# Fitting a nanobody to a prolyl isomerase

How does one binder meet greasy side chains, exposed backbone and charged groups on the same surface? Burying hydrocarbon is generally favorable, but a polar group stripped of water needs a new partner. This site on a peptidyl-prolyl cis-trans isomerase from Bacillota poses both problems to a 124-residue nanobody (VHH).

Target sequence: MKKYLLLSMLLAVTVLSGCKSETKAETKPSEAQTQAQTEAAAEESKVVTEGEKPQVKIYVKDYGTITAELEPEAAPITVENFLKLAKDGFYDGLTFHRIISGFMIQGGDPLGTGMGGSDQKIKGEFSKNGVNNPLSHTRGALSMARSQSMDSASSQFFIVHEDSDRLDGEYAVFGYVTNGMDVVDKICETVIAEDYNGSVKKEYQPVIEKIEVVE

Starting nanobody: QLQLVESGGGLVQAGGSLRLSCTASGRLYNGGWFRQGPGKEREFVASIDWSGGITYYADSVKGRFTISRDNAKNTLYLQMNSLKSEDTAVYYCAKFSPSIVNPGTPRYELADVWGKGTRVTVSS

Predicted starting complex, target first:
Amino acid sequence: MKKYLLLSMLLAVTVLSGCKSETKAETKPSEAQTQAQTEAAAEESKVVTEGEKPQVKIYVKDYGTITAELEPEAAPITVENFLKLAKDGFYDGLTFHRIISGFMIQGGDPLGTGMGGSDQKIKGEFSKNGVNNPLSHTRGALSMARSQSMDSASSQFFIVHEDSDRLDGEYAVFGYVTNGMDVVDKICETVIAEDYNGSVKKEYQPVIEKIEVVE
Amino acid sequence: QLQLVESGGGLVQAGGSLRLSCTASGRLYNGGWFRQGPGKEREFVASIDWSGGITYYADSVKGRFTISRDNAKNTLYLQMNSLKSEDTAVYYCAKFSPSIVNPGTPRYELADVWGKGTRVTVSS
Repeated sequence: MKKYLLLSMLLAVTVLSGCKSETKAETKPSEAQTQAQTEAAAEESKVVTEGEKPQVKIYVKDYGTITAELEPEAAPITVENFLKLAKDGFYDGLTFHRIISGFMIQGGDPLGTGMGGSDQKIKGEFSKNGVNNPLSHTRGALSMARSQSMDSASSQFFIVHEDSDRLDGEYAVFGYVTNGMDVVDKICETVIAEDYNGSVKKEYQPVIEKIEVVE
Repeated sequence: QLQLVESGGGLVQAGGSLRLSCTASGRLYNGGWFRQGPGKEREFVASIDWSGGITYYADSVKGRFTISRDNAKNTLYLQMNSLKSEDTAVYYCAKFSPSIVNPGTPRYELADVWGKGTRVTVSS
């Protein structure tokens, strides 16, 4: 079978880097660090059942709710980071800025461009980076976006629309959608990307109202 | 498994027109057309994204062929105008799988599901 390459011609639109303001996800560390230490210790003594998988709900404005089960045994650093960002409200009002139907939807960038993210970068939990993560990029996989550096992921993630196992071992799968792939389908089928790379014009980007960690 | 069925092939005189259809058994998010002429290797003709707004054509057909789609019918079309004898081939519908690994790298698409083809013969 011959390999066919489609190369997108990128219009060289030199847009001024006009956004000088950093958008910081602000957390409230003082309340999390303070007087609850004894209560936190008591809650830590509650049995954490081996094999329990955290569950999240991603509320997408006008599209619906995506429910996912996370995989801390495969990607513990990634899951911990994602849950922290979700609990802190970091994803509230962020968007899916890159949509490639038949591939994935990508979001979690405060800039809505693909160039931003949260402040803390994490280790890439995939086999090319020396981490045994056996999970596959099947339909419904949640995985971390990154730059060329294997330890560059922070807050951007993607949800796989159709099986993309060619990404296995190169990106950190950290969970799977258990309900709401019809929401992902609707996004892929109705949102129009403005270019071959799947960039979505800011006003049409689906909005993540919040990501709820289900207790 | 996704199934692709081409139709609309036939005999047509040079300078004439023909419209090919490809009906998929399910959603075909990224699809296109290839062809194989006598004694030649299979070659790319055209591709289209799900929205219908992003298309690509081989240089040999640019300006003469138009790819389009009707997503309600799971169908791609190839409108072929100003046909030449060199356009004689078996035309295949195909599904493409995007192969982008990192943001900012060129998008790659590999054809991985094929129809059985429809024959087009352009007589002089």

All structures and outcomes here are predictions, with no experimental affinity measurements behind them. Each candidate makes one substitution in the parent sequence, meaning the best design so far, and is compared with it. Numbering runs sequentially along each chain and follows no antibody scheme.

## Polar contacts along CDR3

Q: What does p.Asn102Phe do in CDR3, the nanobody's third binding loop?

A: It ranks lower. Asn102 hydrogen-bonds to target Tyr171, which a phenyl ring cannot do in the same way. That loss may be the cause, though the candidate's binding geometry is uncertain.

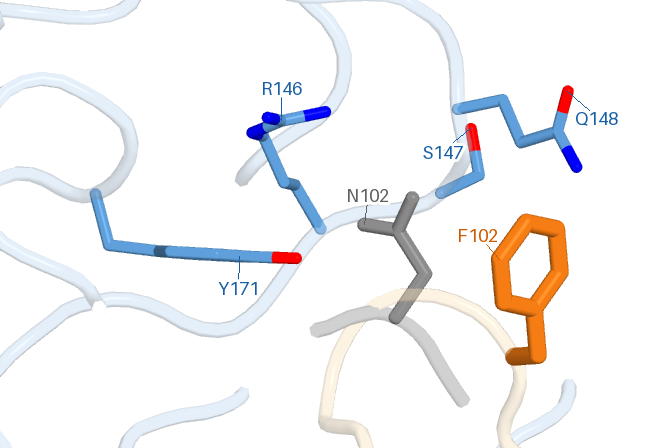
The p.Asn102Phe site, with the old side chain gray, the new one orange, and target Arg146, Ser147, Gln148 and Tyr171 blue. Each close-up shows one of several predicted models, with close polar atoms joined by dashes; a bond that most other predictions lack is treated as absent in the text.

Q: How does p.Lys95Gln fare at the base of this loop?

A: It scores far below the parent sequence. Lys95 forms a salt bridge with target Glu162, whereas the glutamine candidate cannot be placed reliably. Glutamine is polar but neutral, suggesting that the charge matters.

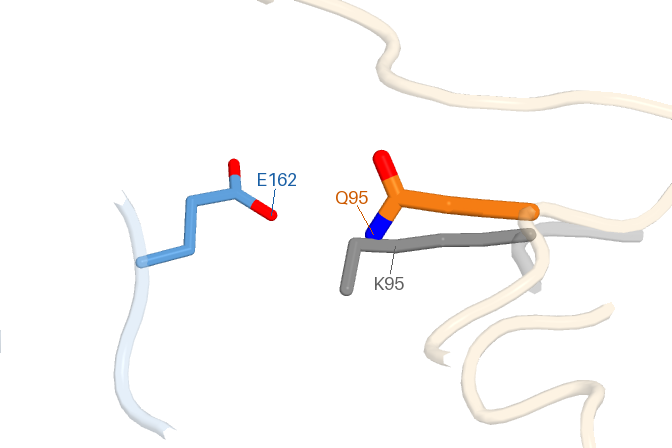
The p.Lys95Gln candidate overlaid on the earlier pose, beside target Glu162.

Q: And p.Arg107Pro, farther along CDR3?

A: It is computed to be unfavorable. Arg107 lies against target Ile100 and Tyr196 and hydrogen-bonds to the latter's backbone. Proline yields no dependable arrangement, perhaps because it lacks arginine's reach and restricts the loop.

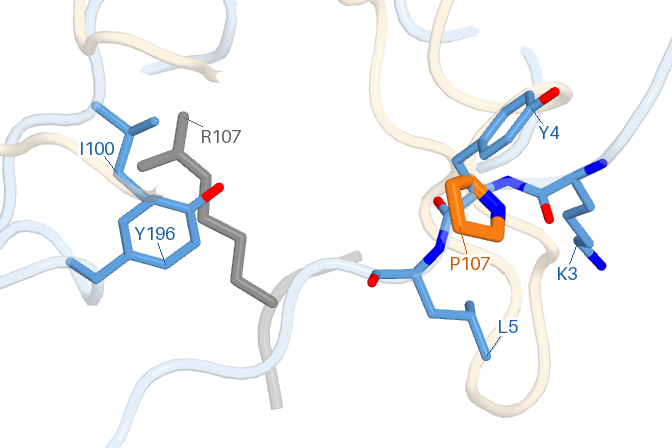
The p.Arg107Pro candidate on the earlier pose, with target residues including Ile100 and Tyr196.

## Packing surfaces of CDR2 and CDR3

Q: What follows when p.Ile100Phe puts a ring in CDR3?

A: The candidate ranks higher and becomes the parent sequence. Binder Ile100 only grazes target Arg98 and Phe103, while phenylalanine rests against both and reaches target Leu167. The binder shifts, and its Phe44 leaves target Tyr4. The broader side chain probably fills this largely nonpolar patch better.

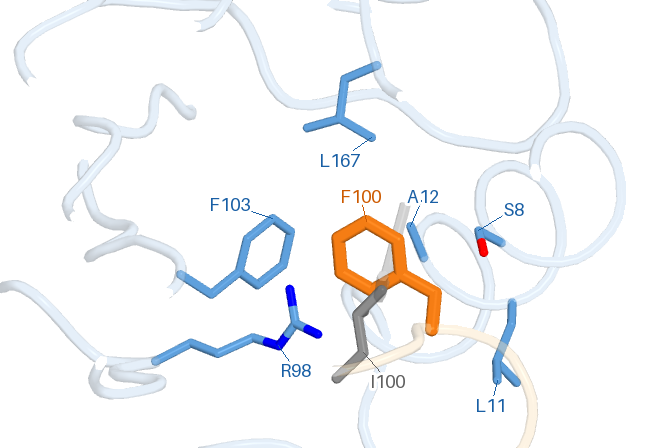
The p.Ile100Phe site near target Arg98, Phe103 and Leu167, with the old binder overlaid on the new pose.

Q: What about p.Trp50Asn in CDR2?

A: It is predicted to be severely damaging. Trp50 covers target Ser101 and Glu189 and hydrogen-bonds to the Glu189 backbone. Asparagine is probably too small to do both jobs, and its complex is poorly defined.

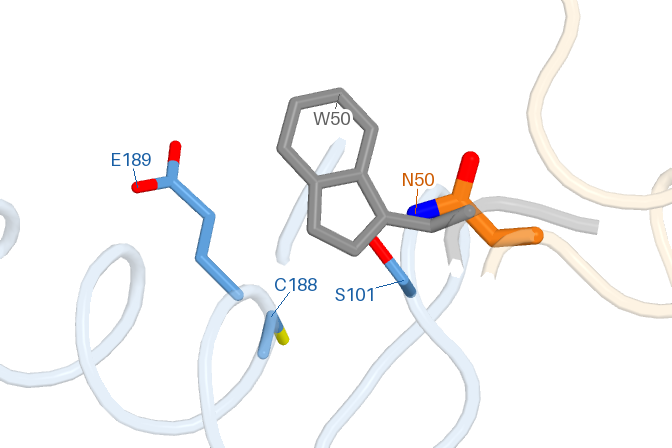
The p.Trp50Asn site with target Ser101, Cys188 and Glu189.

Q: Back in CDR3, how does p.Arg107Phe compare?

A: It ranks far lower. In the shifted parent structure, Arg107 merely brushes target Leu7, and the phenylalanine candidate has no trustworthy placement. So faint a contact does not explain so large a drop.

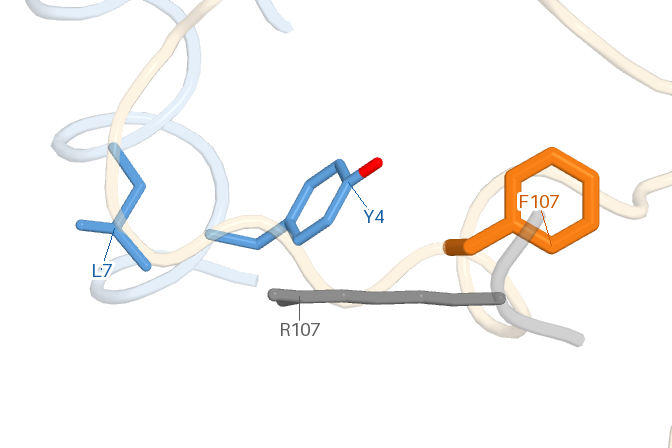
The p.Arg107Phe candidate on the earlier pose, near target Tyr4 and Leu7.

Q: What happens with p.Phe100Val?

A: A weaker binder is expected. Phe100 presses against target Arg98, Phe103 and Leu167, but valine only skims the first two. As the pose moves, binder Val101 picks up target Phe103, Phe158 and Leu167, while binder Pro98 loses target Ile100. The neighbor's new contacts apparently cannot replace the ring.

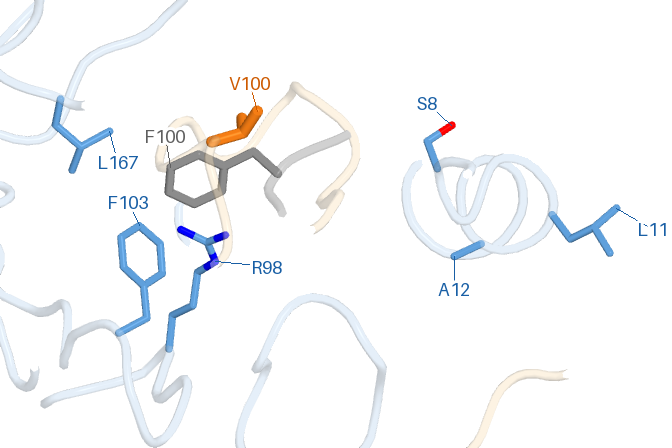
The p.Phe100Val site with target residues including Arg98, Phe103 and Leu167.

Q: Where does p.Ile54Gln, in CDR2, rank?

A: It ranks far lower than the parent sequence. Ile54 sits against target Tyr196, and with glutamine the docking becomes uncertain. A branched hydrocarbon plausibly suits that aromatic surface better than a flexible amide.

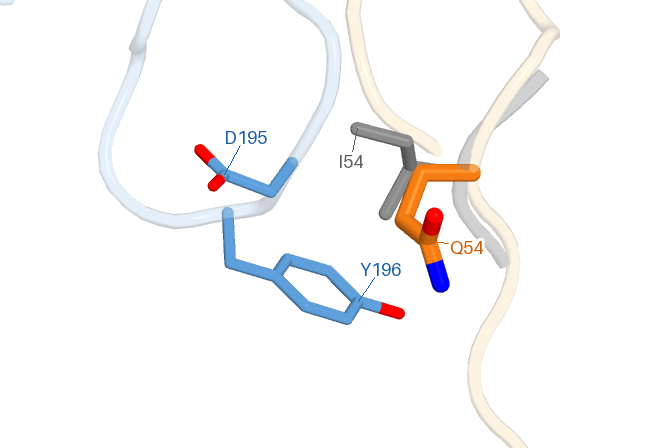
The p.Ile54Gln candidate on the earlier pose, beside target Asp195 and Tyr196.

## The middle of CDR3

Q: What does a negative charge do in p.Val101Glu?

A: It is predicted to be advantageous, and it joins Phe100 in the parent sequence. Val101 has no consistent target partner, and glutamate only brushes target Leu7. However, the binder repositions, bringing its Phe100 against target Phe158. The benefit may therefore be indirect, with a water-loving residue helping to orient its neighbor.

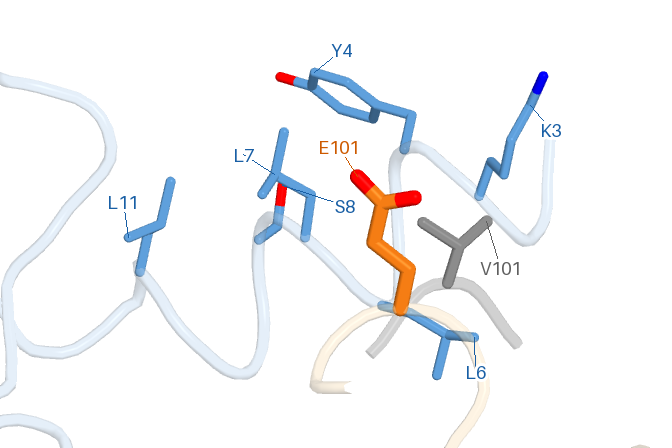
The p.Val101Glu site with target residues including Lys3, Tyr4 and Leu7.

Q: And adding a side chain with p.Gly104Leu?

A: This scores below the parent sequence. Leucine packs against target Tyr196, which glycine hardly reaches, but the pose changes: binder Pro98 loses target Ile100, and binder Phe100 loses target Met104. The local gain seems to cost more useful packing elsewhere.

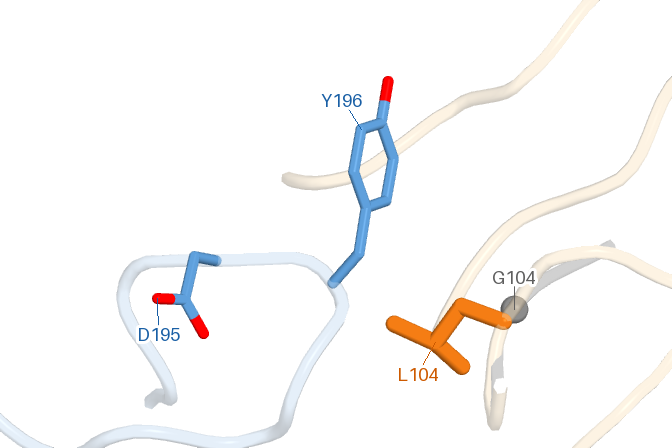
The p.Gly104Leu site with target Asp195 and Tyr196.

## CDR1 and the acidic patch

Q: How does p.Tyr29Asn fare in CDR1?

A: It is computed to be highly unfavorable. Tyr29 contacts target Ser101, Gly102, His161, Glu162 and Glu189, and hydrogen-bonds to Glu189. Asparagine probably cannot span that surface, and no reliable complex emerges.

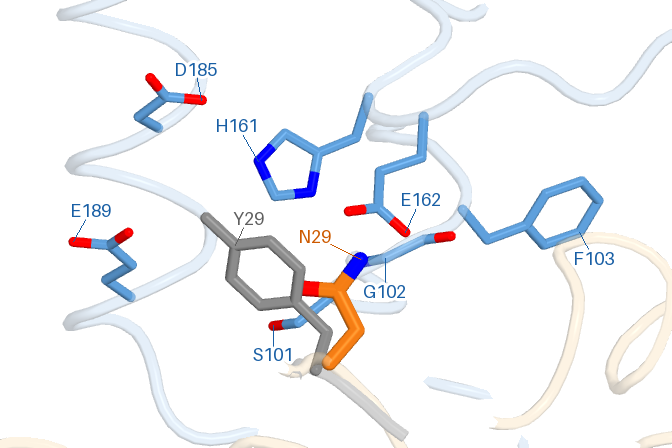
The p.Tyr29Asn candidate on the earlier pose, near target Ser101, His161, Glu162 and Glu189.

Q: What comes of reversing a charge with p.Arg27Glu?

A: A much weaker binder is expected. Arg27 rests against target Glu189 and forms a salt bridge with it. Glutamate would likely turn attraction into repulsion, although its placement is unresolved.

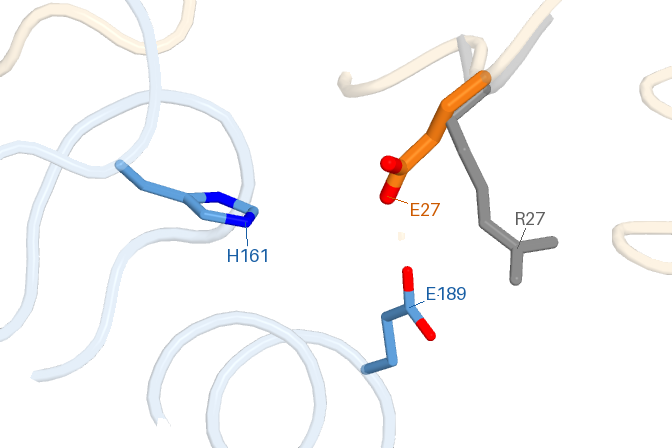
The p.Arg27Glu candidate on the earlier pose, beside target His161 and Glu189.

## The hydrophobic patch and its borders

Q: What is the effect of p.Pro98Leu in CDR3?

A: The candidate ranks far lower. Pro98 fits against target Ile100 and Phe103, whereas leucine, in a shifted pose, keeps only Phe103. Both are nonpolar, so proline's compact shape or backbone constraint is probably what counts.

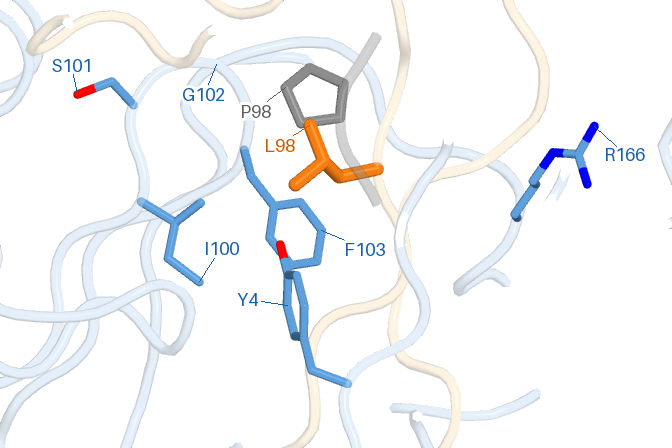
The p.Pro98Leu site with target residues including Ile100, Phe103 and Arg166.

Q: How does p.Glu101Met compare?

A: It scores below the parent sequence. Glutamate's light touch on target Leu7 gives way to no persistent contact, while the binder moves and its Arg107 regains packing and a backbone hydrogen bond at target Tyr196. These contacts do not explain the decline, though both nonpolar residues examined here trail glutamate.

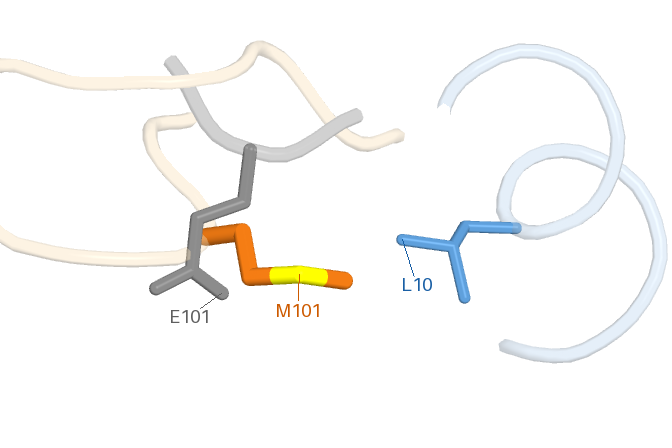
The p.Glu101Met site near target Leu10, with the old binder overlaid on the new pose.

Q: Returning to CDR1, what does a different ring do in p.Tyr29His?

A: It is predicted to be very damaging. Tyrosine stretches from target Ser101 and His161 to its hydrogen bond with Glu189, while histidine leaves the binding mode unsettled. Aromatic character alone appears insufficient without tyrosine's reach.

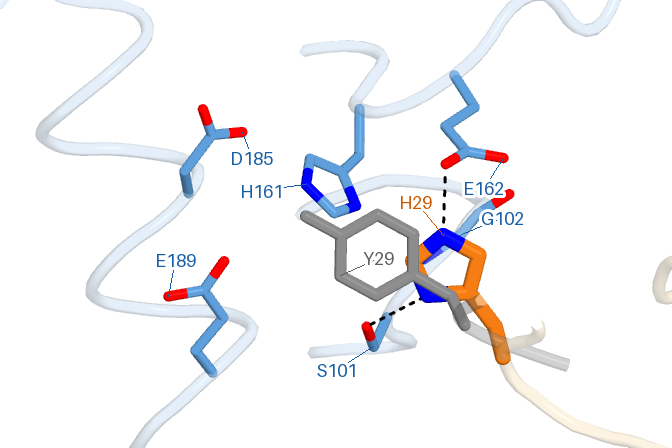
The p.Tyr29His site with target residues including Ser101, His161 and Glu189.

Q: And a hydrocarbon side chain, with p.Tyr29Leu?

A: This also ranks far lower. Leucine has neither the flat ring nor the hydroxyl that bonds to target Glu189, and it gives no convincing placement. Together, the substitutions here suggest a need for tyrosine's combination of length, shape and hydrogen bonding.

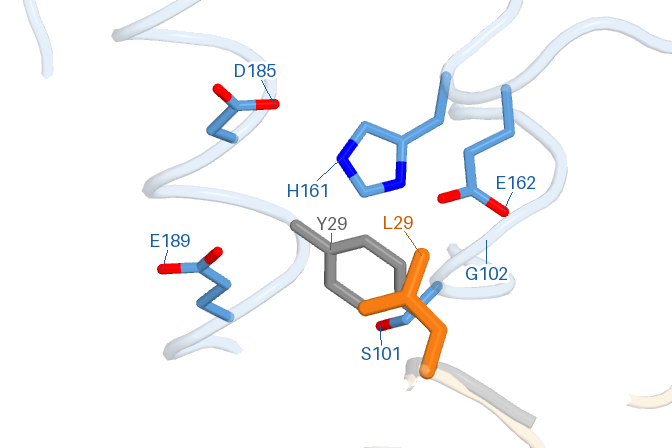
The p.Tyr29Leu candidate on the earlier pose, near target Gly102, His161 and Glu189.

Q: What does p.Phe100Asp do in CDR3?

A: It scores far below the parent sequence. Phe100 now nestles among target Phe103, Met104, Phe158, Leu167 and Tyr171. The aspartate candidate cannot be positioned with confidence, plausibly because it removes that packing and would bury a charge.

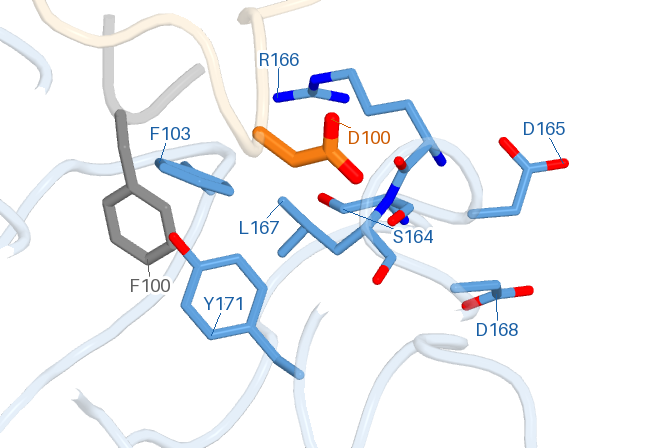
The p.Phe100Asp candidate on the earlier pose, near target Phe103, Leu167 and Tyr171.

Q: What about adding a hydroxyl with p.Phe100Tyr?

A: It is computed to be strongly unfavorable. Tyrosine keeps target Phe103 and Leu167 and meets Arg166, but loses Met104, Phe158 and Tyr171. In the altered pose, binder Pro98 also leaves target Phe103. The hydroxyl may be hard to accommodate where the plain ring sits.

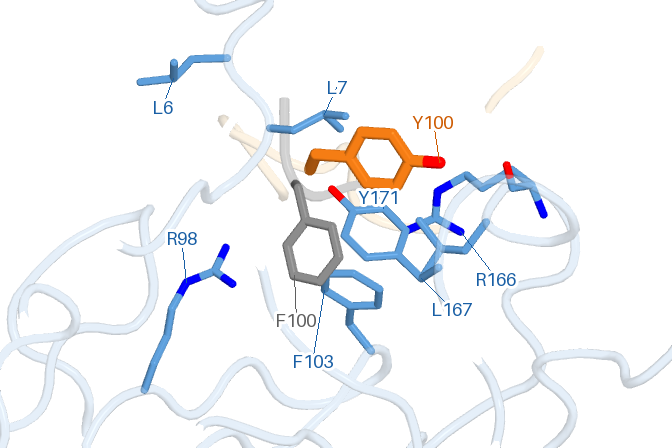
The p.Phe100Tyr site with target residues including Phe103, Arg166, Leu167 and Tyr171.

## The whole interface

The best design carries p.Ile100Phe and p.Val101Glu. It ranks far higher than the starting nanobody, and its interface is predicted with moderate confidence.

Final nanobody: QLQLVESGGGLVQAGGSLRLSCTASGRLYNGGWFRQGPGKEREFVASIDWSGGITYYADSVKGRFTISRDNAKNTLYLQMNSLKSEDTAVYYCAKFSPSFENPGTPRYELADVWGKGTRVTVSS

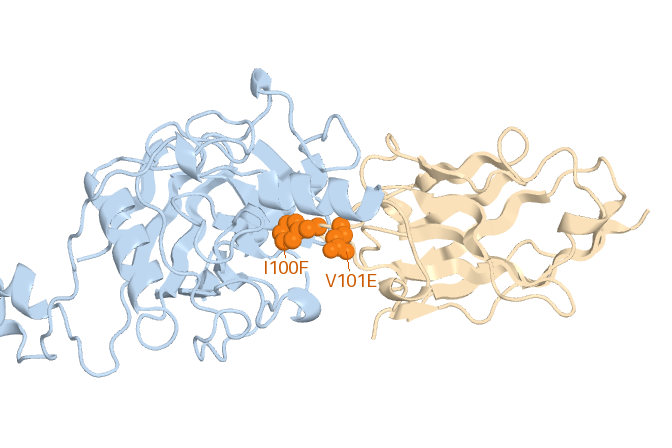
The final complex, with the target pale blue, the binder pale orange, and the side chains from p.Ile100Phe and p.Val101Glu as orange spheres.

What does this target want from a binder? At its hydrophobic patch, the predictions favor a plain aromatic ring at binder position 100 and a compact proline at 98. At its acidic edge they favor positive charges, with binder Arg27 facing target Glu189 and binder Lys95 facing target Glu162. Binder Tyr29 and Trp50 supply large rings that both pack and hydrogen-bond, while Ile54 offers a nonpolar surface to target Tyr196.

The predictions also favor binder Glu101, Asn102, Gly104 and Arg107 over the alternatives examined, possibly through loop shape, since none makes a substantial contact in the final model. They argue against shrinking the aromatic residues, neutralizing or reversing the salt-bridge charges, putting polar groups at binder positions 54 or 100, and adding bulk that gains one contact while displacing the central packing.